Student: The target is a bacterial protein containing a DUF4258 domain. Its sequence: MINHILSLIDNNEYYITQHAHIEMYEELYTIEDVILGIKNGEIIEQYPEHKRGPCCLISGKTNKNRPIHIVTTTTQEKLIIITVYEPTKPKWISPTKRG

The starting antibody Fv: VH: QVQLVQSGAEVRKPGASVTVSCKTSGYTFTDYLIVWVRQAPGQGLEWMGVISIEDGKAYFAQKFKGRVTLTRDTSTSTVFMELSSLRSDDTAIYYCARVNSSGALLGVYISLGFWGQGTLVTVSS VL: DIVMTQSPLSLPVTPGEAASISCRSSQSLLTTQGNNLLDWYLQKPGQSPQLLIYLASKRATGVPHRFSGSGSGTEFTLKISRVEAEDVGVYYCMQSLSPHTFGQGTKVEIK

Where does it sit?

Tutor: On a largely helical surface that includes Q18, H21, Y25 and E32, with a neighboring strand at Y14 to I16. Binder residues always carry VH or VL here, and the rest are the target's. Numbering is sequential along each chain. Every structure and effect on binding comes from computer prediction, not measurement.

Student: Do VH V108→S and VL T32→S leave binding intact?

Tutor: Yes, and they are predicted to improve it. VH S108, in CDR-H3, still touches I31 but gives up the valine's packing on Y14 and I16. In CDR-L1, VL S32 drops a methyl group and keeps both hydrogen bonds to E32. The contacts don't explain the gain. This variant becomes the baseline.

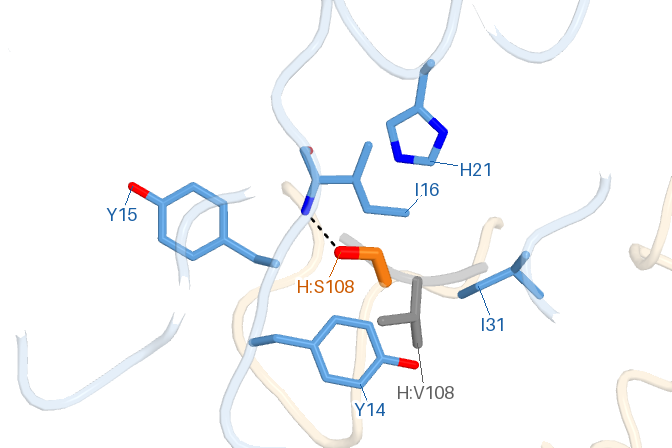
VH V108→S near Y14, I16 and I31, with the old side chain gray, the new orange and the target blue. In every panel, a dashed line is a polar contact in that particular model; the description keeps to bonds found in a majority of the models.

Student: Is binding worse or better with VH L106→F and VL S32→K?

Tutor: Worse, by prediction. VH L106 only grazes N12, and phenylalanine finds no stable contact. The lysine reaches N63 but loses both bonds to E32, which a short hydroxyl side chain seems better placed to make.

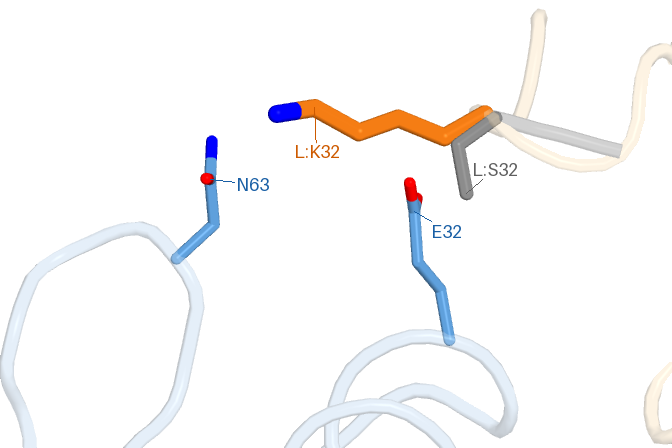
VL S32→K with E32 and N63, the old binder overlaid on the new pose.

Student: Do VH K57→Y, VH Y59→F and VL S98→G loosen the hold on the target?

Tutor: Yes, the modelled hold is reduced. In CDR-H2, VH Y57 trades a salt bridge with E26 for a hydrogen bond and wider packing, while VH F59 leaves Y25. In CDR-L3, glycine gives up T30. The pose shifts too, so the cause is hard to place.

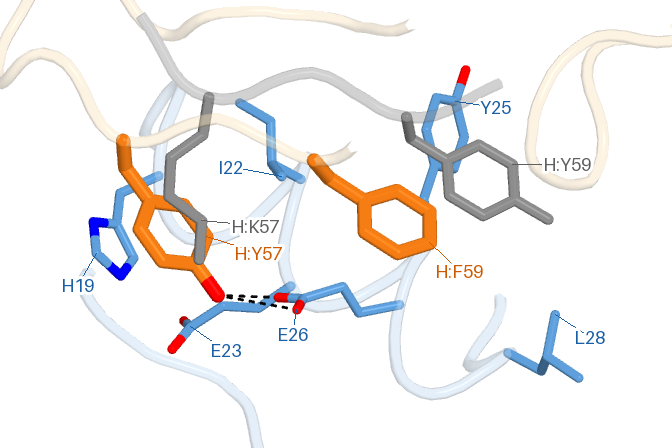
VH K57→Y and VH Y59→F beside I22, Y25 and E26.

Student: Verdict on VH S108→G and VL S32→T?

Tutor: Neutral in the prediction, so the baseline stays. Glycine merely brushes I31, where serine packs. Threonine keeps both bonds to E32, suggesting that either small hydroxyl residue serves there.

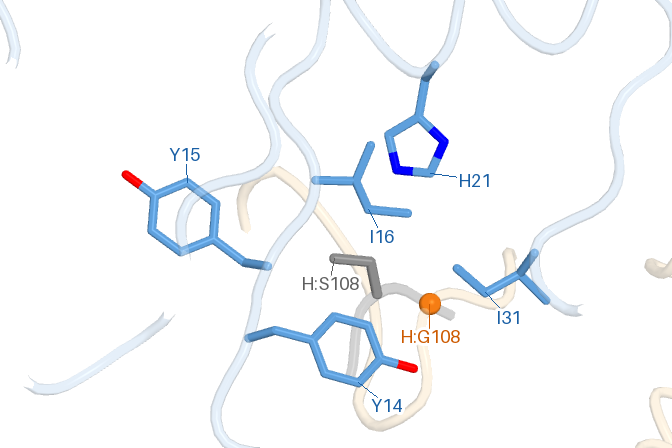
VH S108→G near Y14, H21 and I31.

Student: Are VH S108→V, VL Q33→N and VL H100→P expected to enhance or reduce affinity?

Tutor: Expected to do neither, and none is kept. Valine regains Y14. The shorter asparagine loses Y14 but still bonds to N12 and the I9 backbone. Proline cannot make the histidine's hydrogen bond to Y25. Gains and losses may cancel.

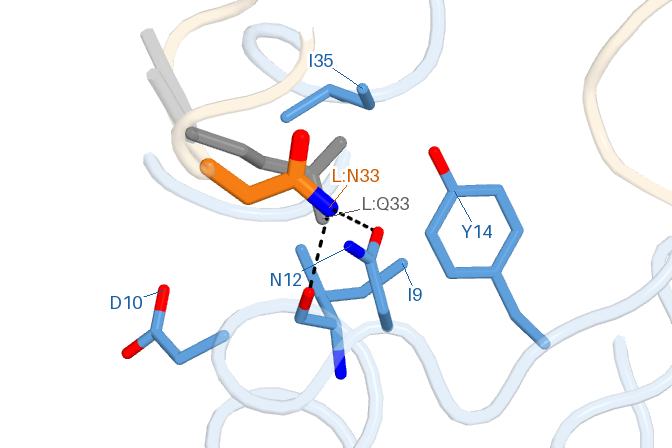
VL Q33→N among I9, N12, Y14 and I35.

Student: Does binding survive VH L33→Q and VL S32→Q intact?

Tutor: No, it is predicted to suffer. In CDR-H1, glutamine adds hydrogen bonds to H21 and the Q18 backbone, but these may not repay the cost of shielding a polar group from water. VL Q32 also loses serine's side-chain bond to E32.

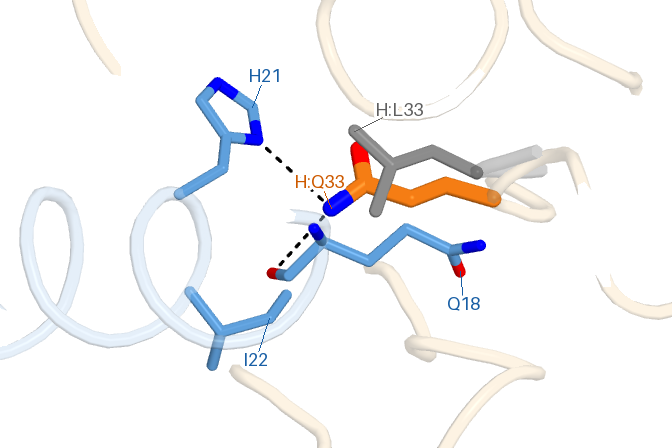
VH L33→Q against Q18, H21 and I22.

Student: Worse or better with VH S52→V and VH I110→V?

Tutor: Far worse, as modelled. VH V52 still packs on Q18 and I22, but its neighbors VH I53 and VH E54 lose their backbone bonds to Q18, and the VH E54 salt bridge with R52 goes. A branched side chain may crowd this loop. The shorter VH V110 also nearly lets go of H21.

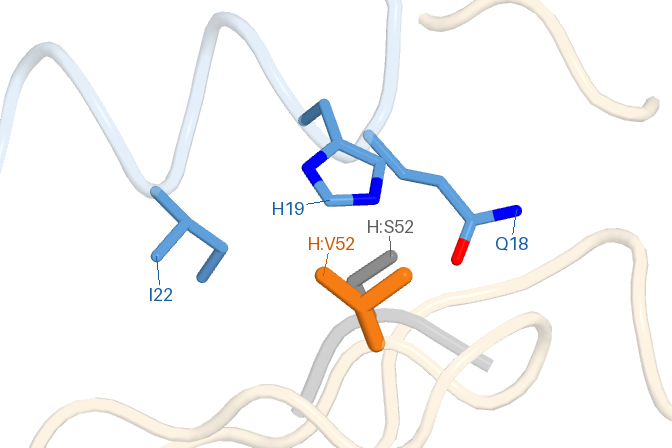
VH S52→V beside Q18, H19 and I22.

Student: Do VH I53→T, VH A104→S and VL Q33→N weaken the hold?

Tutor: No, the predicted hold becomes firmer, and all three join the baseline. VH T53 keeps its backbone bond to Q18 and adds another through its hydroxyl. VH S104 has no lasting contact. VL N33 leaves Y14, packs on I9 and keeps its bonds to I9 and N12, while VL S32 gains a backbone bond to K39. The extra bond to Q18 plausibly helps, though no change is isolated.

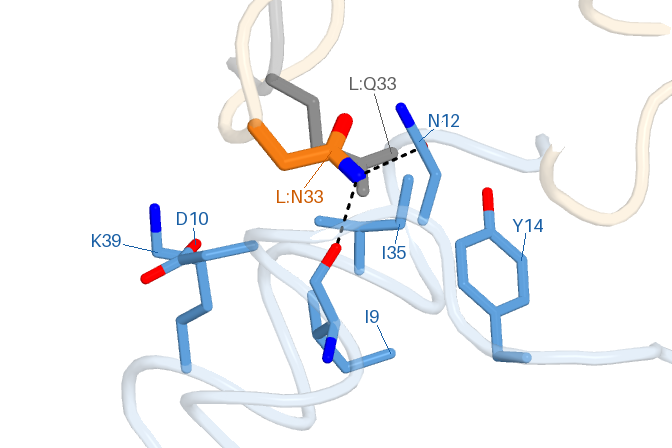
VL Q33→N with I9, N12, I35 and K39.

Student: What is the verdict on VH G107→I and VL S32→Y?

Tutor: Detrimental, by prediction. Isoleucine packs on Y14, Y15 and K78, and its backbone pairs with I16 instead of N12. The tyrosine rests on L36, giving up the bonds to E32 and K39. Added packing apparently fails to make up for that.

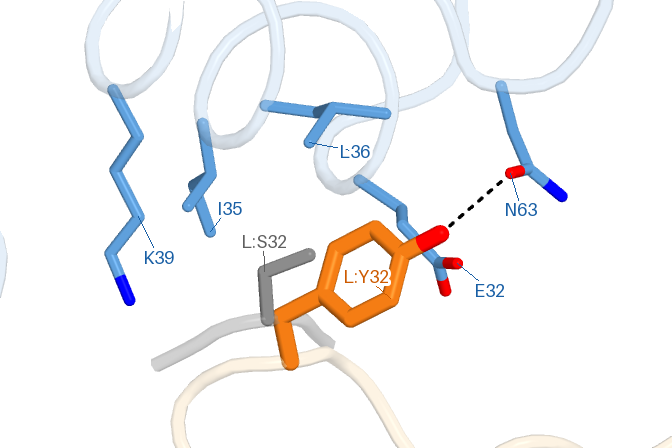
VL S32→Y near E32, L36 and K39.

Student: Should VH L33→Q, VH S52→T and VL S96→G raise or lower affinity?

Tutor: They are expected to lower it sharply. Glutamine again bonds to Q18 and H21. VH T52 loses serine's hydrogen bond to Q18 despite having a hydroxyl, so its branching may be the trouble, as with valine. VL position 96 hardly meets I31 either way.

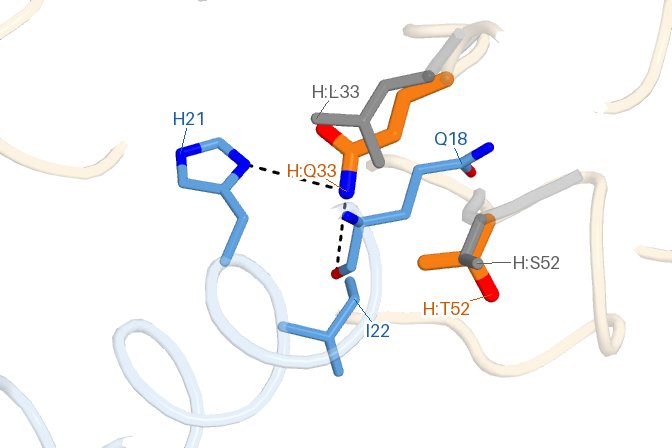
VH L33→Q and VH S52→T around Q18, H21 and I22.

Student: Is binding preserved with VH L33→Y, VL T31→R and VL L97→R?

Tutor: No, predicted binding is badly impaired. The tyrosine adds bonds to Q18 and H21, and both arginines form salt bridges with E32. But VL R97 loses leucine's packing on T30 and backbone bond with I31, and the pose shifts. These larger residues may not fit the baseline arrangement.

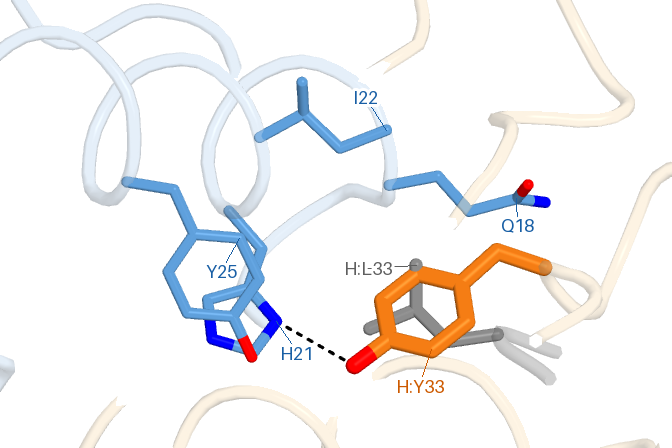
VH L33→Y near Q18, H21 and Y25.

Student: Is it better or worse with VH S52→G, VH Y109→L and VL N35→Y?

Tutor: Predicted to be worse. Glycine has no hydroxyl to offer Q18, and VL Y35 only packs on N12, where asparagine hydrogen-bonds. VH position 109 goes from grazing I31 to no consistent contact. The lost polar pairings are the likelier cause.

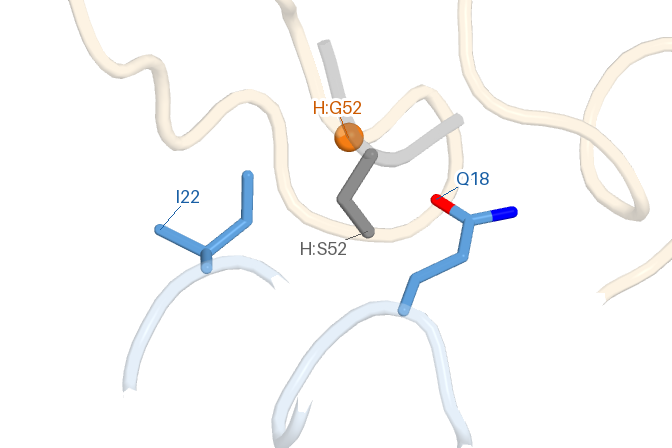
VH S52→G beside Q18 and I22.

Student: Do VL S32→K and VL L97→N reduce the hold?

Tutor: Yes, the computed hold weakens. Lysine keeps the backbone bond to E32 but loses the side-chain one and the bond to K39, and forms no salt bridge despite its charge. VL N97 adds bonds to the backbone of I31 and E32, evidently without rescuing the variant.

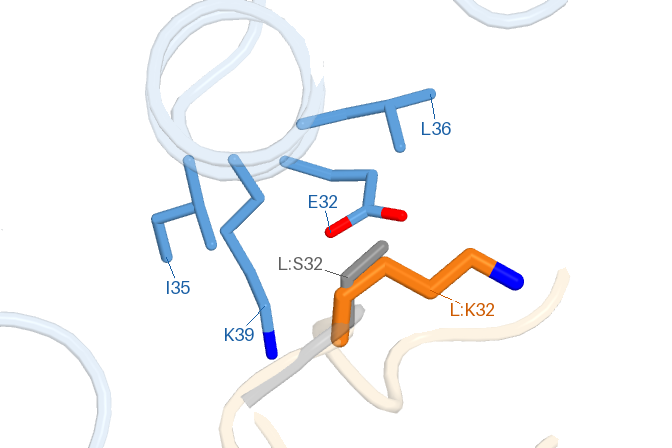
VL S32→K among E32, L36 and K39.

Student: Your verdict on VH Y32→H, VH L106→Q and VH G107→R?

Tutor: Predicted neutral, so they aren't kept. VH position 32 stays at the fringe of Q18. VH Q106 now engages I16, Q18 and H21, and VH R107 bonds to Y15 and H21 instead of N12. Meanwhile VH T53 loses a bond to Q18 and VH E54 its salt bridge, perhaps offsetting the gains.

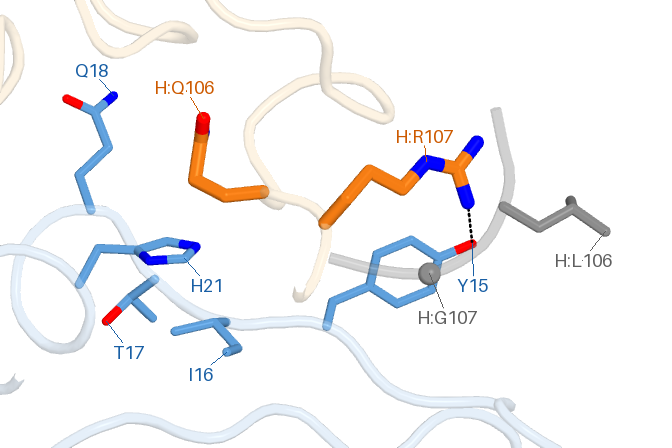
VH L106→Q and VH G107→R near Y15, I16, Q18 and H21, the old binder overlaid on the new pose.

Student: Are VL N35→D and VL L97→F likely to enhance or reduce affinity?

Tutor: Neither is expected, and the baseline stands. Aspartate, shaped like asparagine, still bonds to N12. Phenylalanine loses the backbone bond with I31 but packs on T30 and E32 as leucine does, which may be enough.

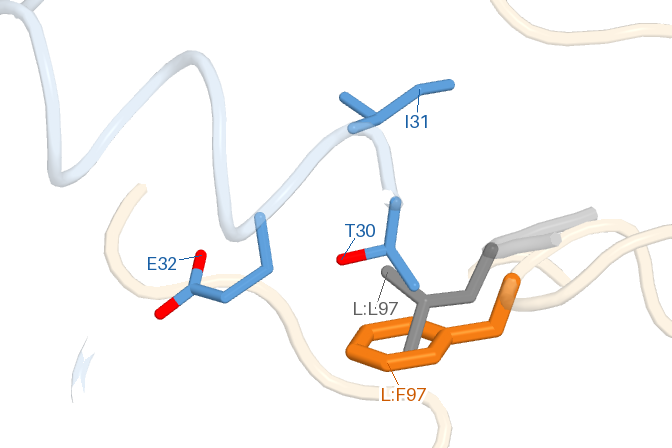
VL L97→F against T30, I31 and E32.

Student: Do VH L33→V and VL N33→R leave binding intact?

Tutor: No, the prediction is much worse. The shorter valine no longer reaches H21. Arginine keeps the bonds to I9 and N12, but loses packing on I9 and I35 and puts positive charge beside K39, which probably repels it.

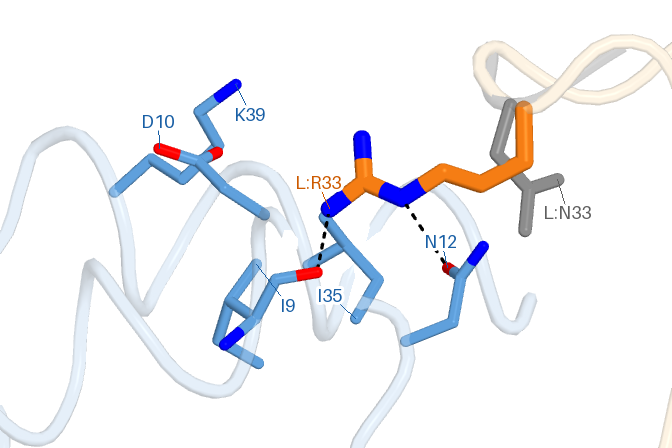
VL N33→R with I9, D10, N12 and K39, the old binder overlaid on the new pose.

Student: Is binding worse or better with VH K57→A and VH Y59→G?

Tutor: Neither; predicted binding is about unchanged, so the baseline stays. In this baseline VH K57 only skims I22, and alanine packs there. Glycine gives up tyrosine's packing on Y25 and E26, but VH W47 picks up Y25, possibly compensating.

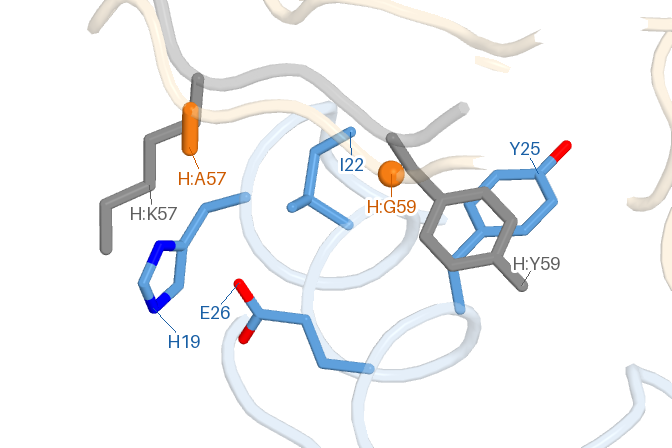
VH K57→A and VH Y59→G near I22, Y25 and E26.

Student: Which design is best overall?

Tutor: The one with VH I53→T, VH A104→S, VH V108→S, VL T32→S and VL Q33→N. It is predicted to bind better than the start, with a confidently modelled interface.

Its sequence: VH: QVQLVQSGAEVRKPGASVTVSCKTSGYTFTDYLIVWVRQAPGQGLEWMGVISTEDGKAYFAQKFKGRVTLTRDTSTSTVFMELSSLRSDDTAIYYCARVNSSGSLLGSYISLGFWGQGTLVTVSS VL: DIVMTQSPLSLPVTPGEAASISCRSSQSLLTSNGNNLLDWYLQKPGQSPQLLIYLASKRATGVPHRFSGSGSGTEFTLKISRVEAEDVGVYYCMQSLSPHTFGQGTKVEIK

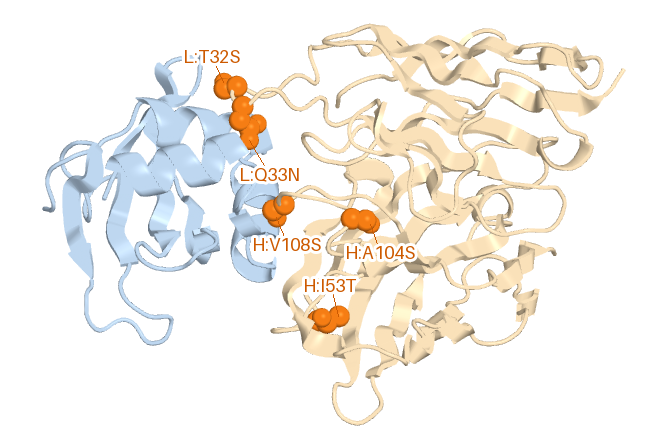
The whole final complex, target pale blue and binder pale orange, with side chains that differ from the start as orange spheres.

Student: What does this target want from a binder?

Tutor: Changes always come in groups here, so single-position preferences are inferences. The predictions favor small hydrogen-bonding residues around Q18, namely VH S52 and VH T53, with VH L33 packing on Q18 and H21 and VH I110 on H21. On the other side they favor serine or threonine at VL 32 for E32, a neutral amide at VL 33 for I9 and N12, asparagine or aspartate at VL 35 for N12, and leucine or phenylalanine at VL 97 against T30. VH 57, VH 59 and VH 108 look more forgiving.

They argue against branching or glycine at VH 52, replacing VH L33, long or bulky residues at VL 32, and positive charge near K39. Extra hydrogen bonds or salt bridges offer no predicted benefit when they cost the existing fit.